The starting design is an 88-residue, three-helix minibinder with no settled position on its target, the AraC/XylS-type helix-turn-helix domain of the regulatory protein PocR from Salmonella typhimurium. All structures and effects on binding described here are computed, not measured.

Target sequence: KKALRYIDAHLSDDLRLEDVASHVYLSPYYFSKLFKKYQGIGFNAWVNRQRMVSARELLCHSDWSIASIARNLGFSQTSYFCKVFRQTYQVTPQAYRQQ

Starting binder: SPEEERRAMESIYRTFRVAERILRNNIRRLLRRAAASGGGSGSGREDRRRARELQRRYDRAARLYRRARRAGALYAQLQEILRIILQI

Backbone model:
């Protein structure tokens, strides 16, 4: 719960597992195992899923470029953002915006 | 349709929260950068100035958002408030 709140507040940053684990006073290894146990998926996959929810909203409600959205959601490479978005929603970010 | 309108309103409320997180992170980034530059650099003063400007814009937009939400604002009014926030 406390970790999820911290993650939500820092989704736009270069969010690292060890930073979250430190915030809740756990070793990275132990935090990783607990996170997967309770959330059902690994930390990085979960963070990317939450970033995809945010990406969808920004595509609908802003005129930001795809690159700007990716950057502001913590993706250093726009191409990777597009890949994750396509894997998540089965459409490209550009196509999603145009529908 | 009324259902489509409800979904649009819920979506814009969610987007406001996303925009808030992004703005807060950008302000934090600027202040961190300013601190790393030291107090005497022109680059650090400019970063601090921009952070204050973003904070003022956020405070204004947040007040308008809360007021509009309590009053049952039109979708267009909420879109405009969101646009103000997202011009960071």
């Amino acid at each position: 719960k406390k970790a999820l709140r911290y993650i939500d507040a820092h989704l736009s940053d270069d969010l690292r597992l060890e930073d979250v684990a430190s915030h809740v006073y756990l070793s990275p290894y132990y935090f990783s195992k607990l996170f997967k146990k309770y959330q059902g998926i690994g930390f990085n996959a979960w963070v990317n899923r939450q970033r995809m929810v945010s990406a969808r909203e920004l595509l609908c409600h802003s005129d930001w470029s795809i690159a700007s959205i990716a950057r502001n959601l913590g993706f250093s490479q726009t191409s990777y953002f597009c890949k994750v978005f396509r894997q998540t929603y089965q459409v490209t970010p550009q196509a999603y915006r145009q529908q | 349709s009324p259902e489509e309108e409800r979904r649009a309103m819920e979506s814009i409320y969610r987007t406001f929260r996303v925009a808030e997180r992004i703005l807060r992170n950008n302000i934090r980034r600027l202040l961190r950068r300013a601190a790393a530059s030291g107090g005497g650099s022109g680059s650090g003063r400019e970063d601090r100035r921009r952070a204050r400007e973003l904070q003022r814009r956020y405070d204004r937009a947040a007040r308008l958002y809360r007021r509009a939400r309590r009053a049952g604002a039109l979708y267009a009014q909420l879109q405009e408030i969101l646009r103000i926030i997202l011009q960071i």

Each design is compared with the template, the best binder so far, and all substitutions are in the binder.

As a result of I22→M in helix 1, predicted affinity decreases. Methionine is longer and more flexible than isoleucine, but neither version docks reliably, so no contact explains the drop.

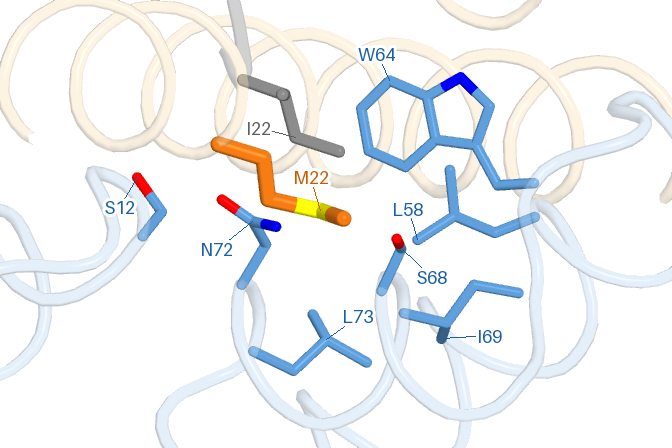
I22→M near target S12, L58, W64, N72 and L73, with the old side chain gray, the new one orange and target residues blue. These views use one predicted model apiece and draw its polar contacts as dashes; the discussion ignores those that don't recur across predictions.

The S11→R variant, also changed in helix 1, is predicted to bind less tightly than the template. A small hydroxyl side chain becomes long and positive, and the binder's placement stays uncertain.

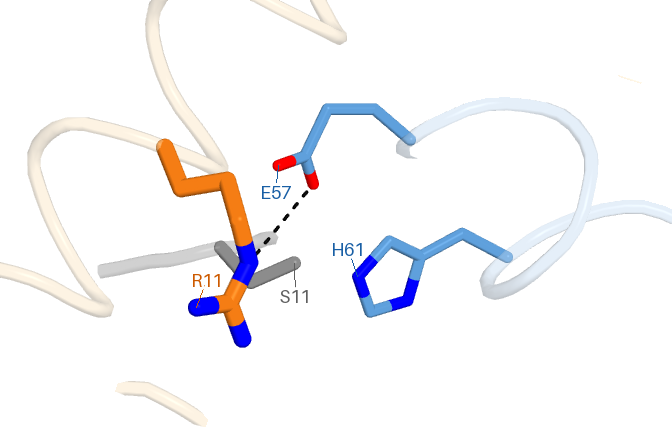
S11→R beside target E57 and H61.

The computed verdict on T15→H in helix 1, with Y75→Q and Q87→N in helix 3, is weaker binding. There is still no dependable interface to inspect, and the substitutions cannot be judged separately.

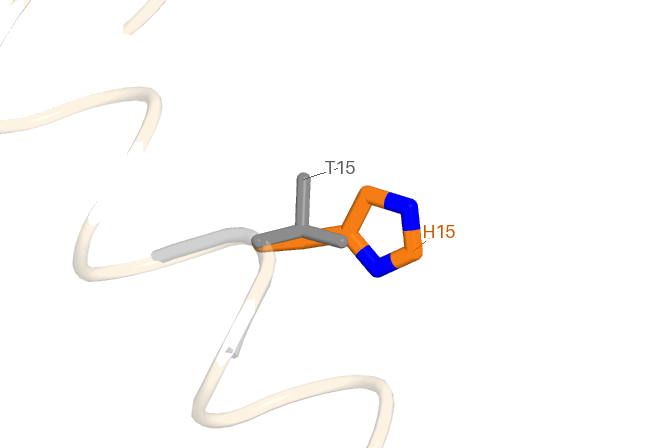
T15→H, with the old binder laid onto the new pose and no target residue near enough to draw.

If the binder takes on R24→K in helix 1, its predicted engagement with the target is about the same. The positive charge is conserved, and the lysine finds no lasting partner on the target. The template keeps R24.

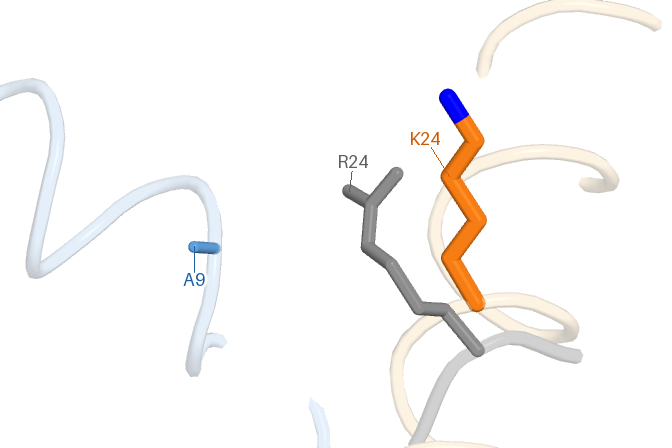
R24→K near target A9.

With R14→H in helix 1, the binder is predicted to roughly match the template. A shorter, mostly neutral side chain leaves the docking just as unresolved, and R14 stays.

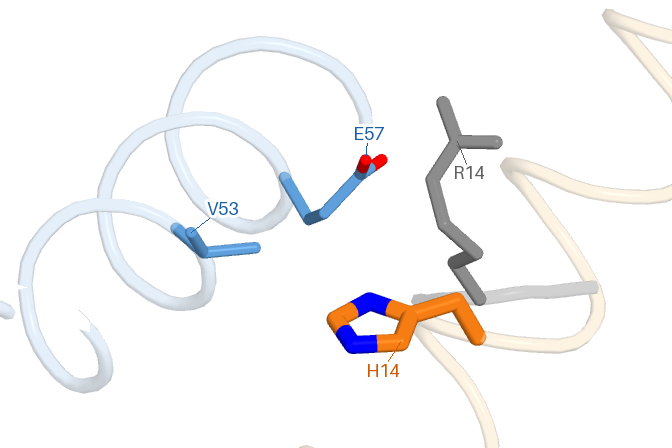
R14→H beside target V53 and E57.

R21→I in helix 1 lowers the predicted affinity. Trading a positive charge for a branched hydrocarbon does not settle the binder, and no contacts are available to show why it does worse.

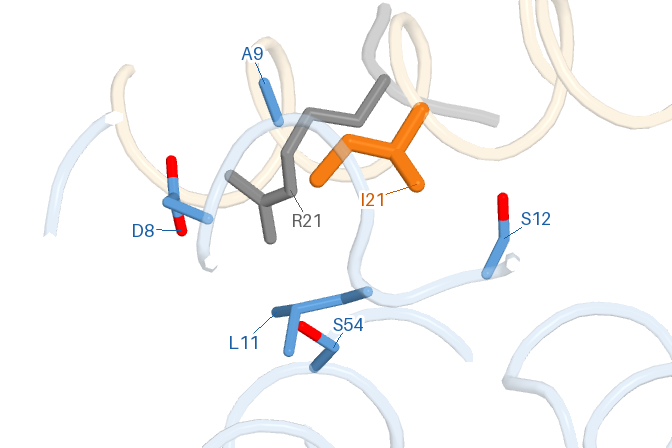
R21→I among target D8, A9, L11, S12 and S54.

The design combining I12→V, V18→S and R28→Q forms a weaker modelled complex than the template. Helix 1 gives up hydrophobic surface and a positive charge together. Either could matter, but without reliable docking the cause remains open.

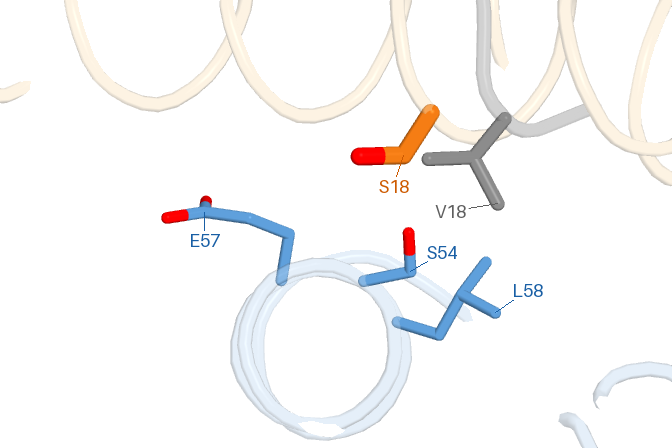
V18→S beside target S54, E57 and L58.

For I22→V, the computed verdict is worse binding. Valine keeps isoleucine's branching but is a carbon shorter, and placement remains uncertain. Since methionine also does worse, the position may prefer isoleucine's particular size and shape.

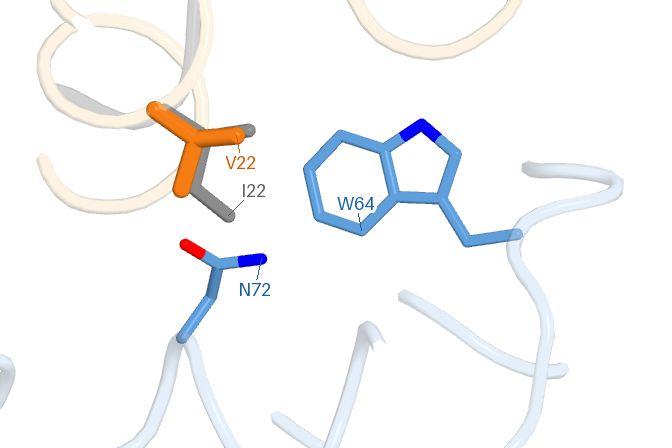
I22→V near target W64 and N72, with the old binder laid onto the new pose.

If helix 1 takes on R29→A, engagement is expected to suffer. A long, charged side chain shrinks to a methyl group, but neither binder has a trustworthy pose to explain the loss. The starting design remains the template.

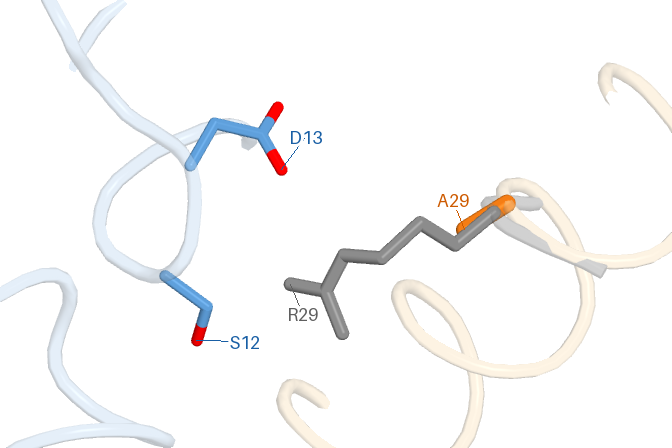
R29→A near target S12 and D13.

With N25→S in helix 1, the binder is predicted to outbind the template. It now takes a defined position, in which binder S25 rests against target S12 and hydrogen bonds to that residue's backbone and to target D13. The short hydroxyl side chain plausibly fits this polar loop better than the larger amide does. This design becomes the template.

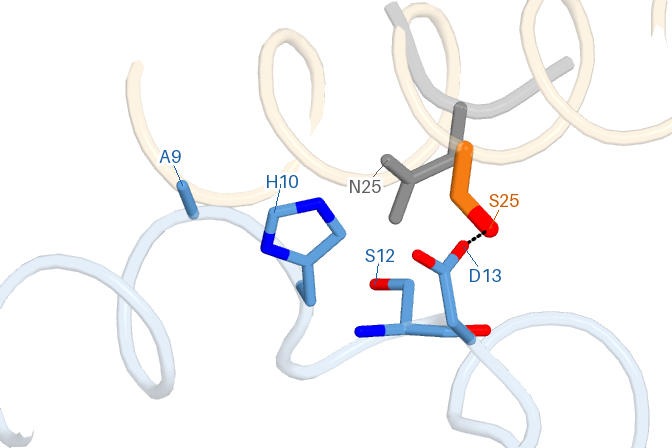
N25→S beside target A9, H10, S12 and D13.

As a result of L86→F in helix 3, predicted affinity falls. Binder L86 lies against target W64 and hydrogen bonds to it through the backbone, whereas with phenylalanine the binder loses its defined position. The rigid ring may be too bulky beside the tryptophan. The template is unchanged.

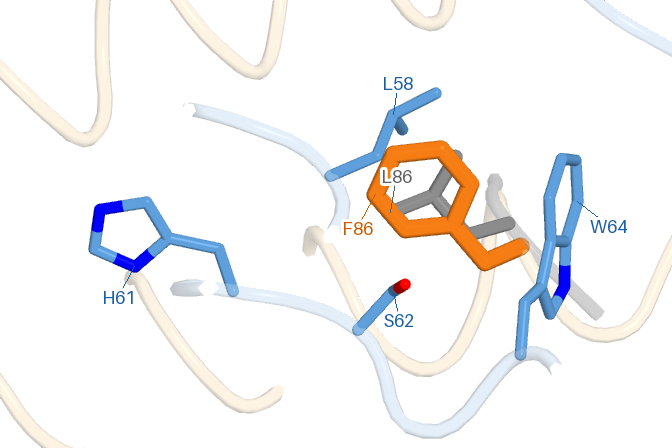
L86→F among target L58, H61, S62 and W64.

The L86→Q variant is predicted to bind more tightly than the template. Glutamine still leans on target W64, though the backbone hydrogen bond is gone. Elsewhere, binder V18 meets target E57, binder L78 meets target H61, and binder Q79 hydrogen bonds to the H61 backbone, while binder S11 loses its hydrogen bond to E57. A flexible side chain with a polar tip may let both helices seat better than leucine or phenylalanine allows. Q86 joins S25 in the template.

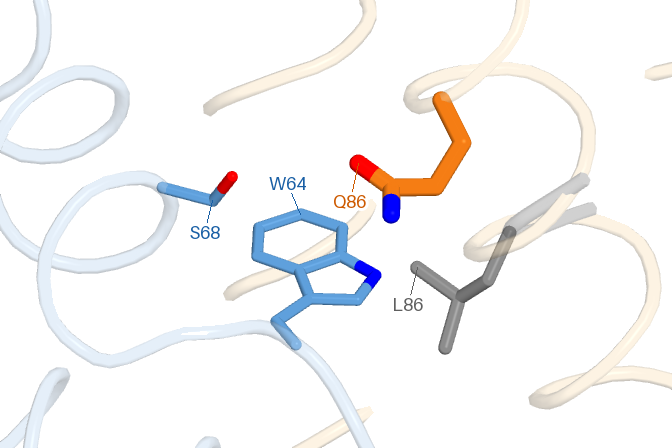
L86→Q near target W64 and S68, with the old binder laid onto the new pose.

The computed verdict on R21→E in helix 1 is improved binding. Arginine touches target D8 and L11, forming a salt bridge with D8 and a hydrogen bond with target S54. Glutamate instead lies against target A9, L11 and S12, hydrogen bonding to the backbone of L11 and S12 and to the S12 side chain. Binder I22 also gains contact with target L73, while binder V18 leaves target E57.

A carboxylate is a good acceptor for backbone amides and hydroxyls, and these bonds apparently outweigh both the lost salt bridge and the like charge of nearby target D13. Isoleucine, tried here on the starting design, could offer none of them. E21 is carried forward.

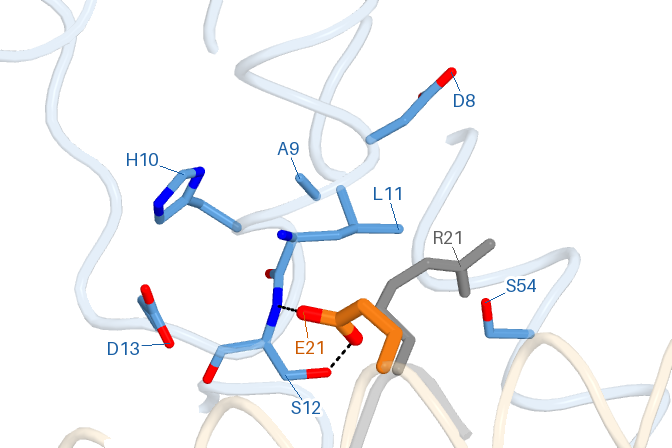
R21→E among target D8, A9, L11, S12, D13 and S54.

If the binder reverts through Q86→L, its predicted engagement is impaired. In this template, Q86 touches target W64 and hydrogen bonds to target S68. Leucine contacts target S62 and W64 and recovers the backbone hydrogen bond to W64. Hydrogen bonds also return from binder S11 to target E57 and from binder S25 to the target S12 backbone, and binder L82 meets target H61.

Against these gains, binder T15 stops packing against E57, and binder L78 and Q79 lose their hold on H61. Glutamine is thus favored in two backgrounds, perhaps for the way it lets helix 3 sit along H61. Q86 stays.

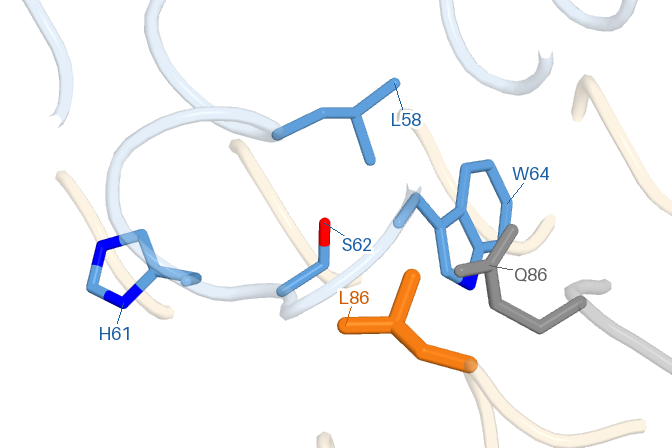
Q86→L near target L58, H61, S62 and W64, with the old binder laid onto the new pose.

With E20→A and R29→K in helix 1 and E53→D in helix 2, the binder is expected to perform about as well as the template. None of these positions holds onto the target before or after, which fits the neutral result. The substitutions are not kept.

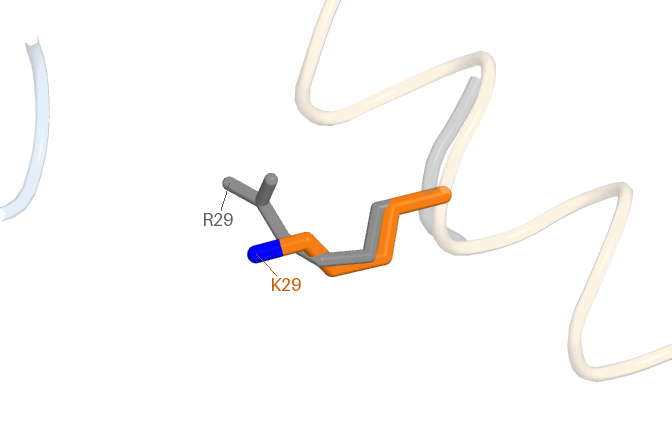
R29→K, with no target residue near enough to draw.

As a result of L23→F and R29→K in helix 1 and L64→A in helix 2, predicted affinity increases. Binder positions 23 and 64 have no consistent target contact in either form, and K29 only grazes target S12. Elsewhere, binder V18 regains target E57 and binder L78 parts from target H61. The direct contacts explain little. Because R29→K also appears in the preceding neutral design, altered packing within the binder is a reasonable guess, but no substitution is isolated. All three enter the template.

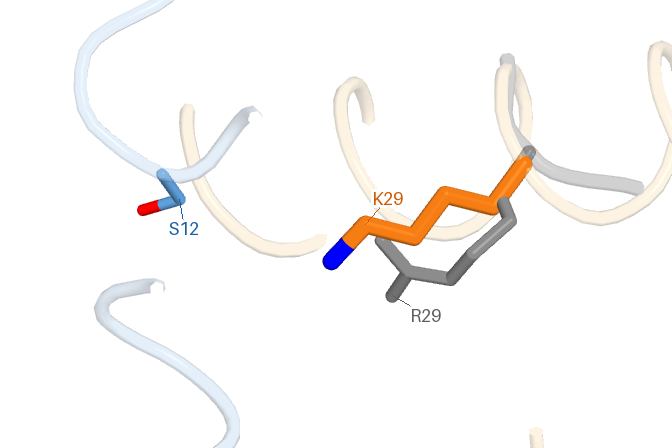
R29→K beside target S12.

The Y75→D variant, changed in helix 3, is predicted to bind about as tightly as the template. Tyrosine rests against target H61, while aspartate makes no lasting contact. That ring contact therefore seems dispensable, although the template retains Y75.

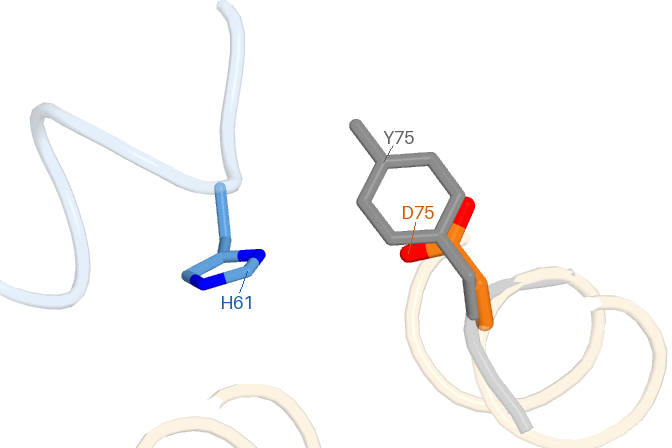
Y75→D near target H61.

For I85→Y in helix 3, the computed verdict is far weaker binding. Isoleucine sits against target W64, and with tyrosine the binder no longer docks reliably. As with L86→F, the likely difficulty is fitting a large ring next to the tryptophan. I85 stays.

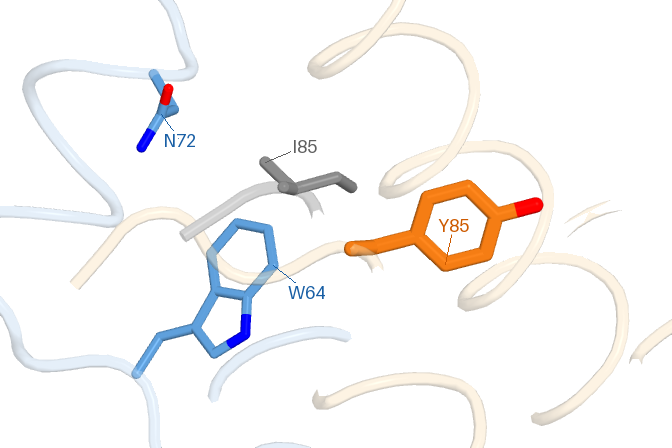
I85→Y beside target W64 and N72.

If the binder takes on I12→T and E20→A in helix 1 and Y65→L in helix 2, its predicted engagement is roughly preserved. Binder I12 only brushes target H61, threonine makes no steady contact, and the other positions stay clear of the target throughout. Little seems to be at stake at these sites, and the template stands.

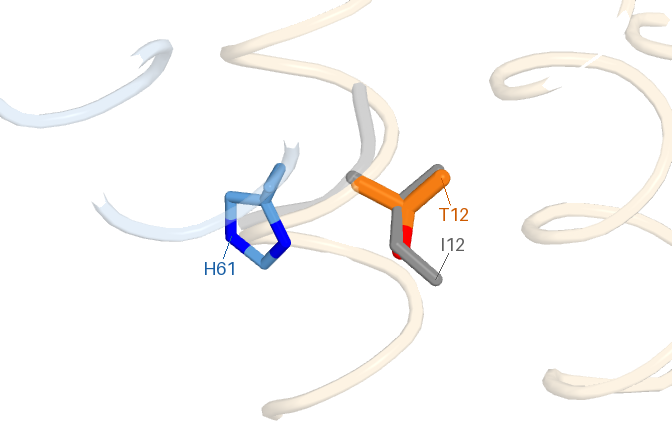
I12→T near target H61.

The best design overall carries R21→E, L23→F, N25→S, R29→K, L64→A and L86→Q. It has a well-defined modelled interface and is predicted to bind far better than the starting design.

Final binder: SPEEERRAMESIYRTFRVAEEIFRSNIRKLLRRAAASGGGSGSGREDRRRARELQRRYDRAARAYRRARRAGALYAQLQEILRIIQQI

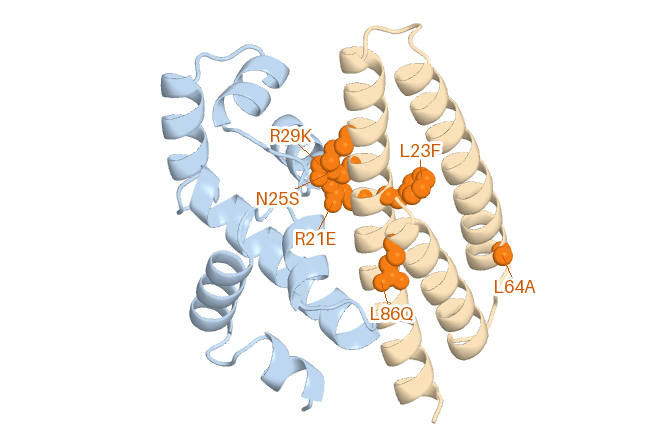
The whole final complex, with the target pale blue, the binder pale orange and side chains that differ from the start as orange spheres.

The predictions favor a binder that meets the target's L11–D13 loop with well-placed polar groups from helix 1. That means glutamate at 21 to accept hydrogen bonds from the loop and a small serine at 25 against target S12 and D13. Binder R28 adds a salt bridge to D13 and a hydrogen bond to the target A9 backbone. On the same helix, isoleucine at 22 fits against target W64, N72 and L73, and V18 lies on target S54, E57 and L58. Binder R14 and T15 give target E57 a salt bridge and a hydrogen bond, and binder S11 hydrogen bonds to target H61. Evidence for these unchanged residues is weaker, since they were varied only before the binder had a settled position.

On helix 3, the predictions favor non-aromatic side chains around target W64, namely leucine at 82, isoleucine at 85 and glutamine at 86, with binder Q79 bonding to the target H61 backbone. Binder positions 12, 20, 53, 65 and 75 appear tolerant of the substitutions made in the docked designs. The changes to avoid are aromatic rings at 86 and especially 85, a return to leucine at 86 and, less certainly, methionine or valine at 22, arginine at 11, isoleucine at 21 and alanine at 29.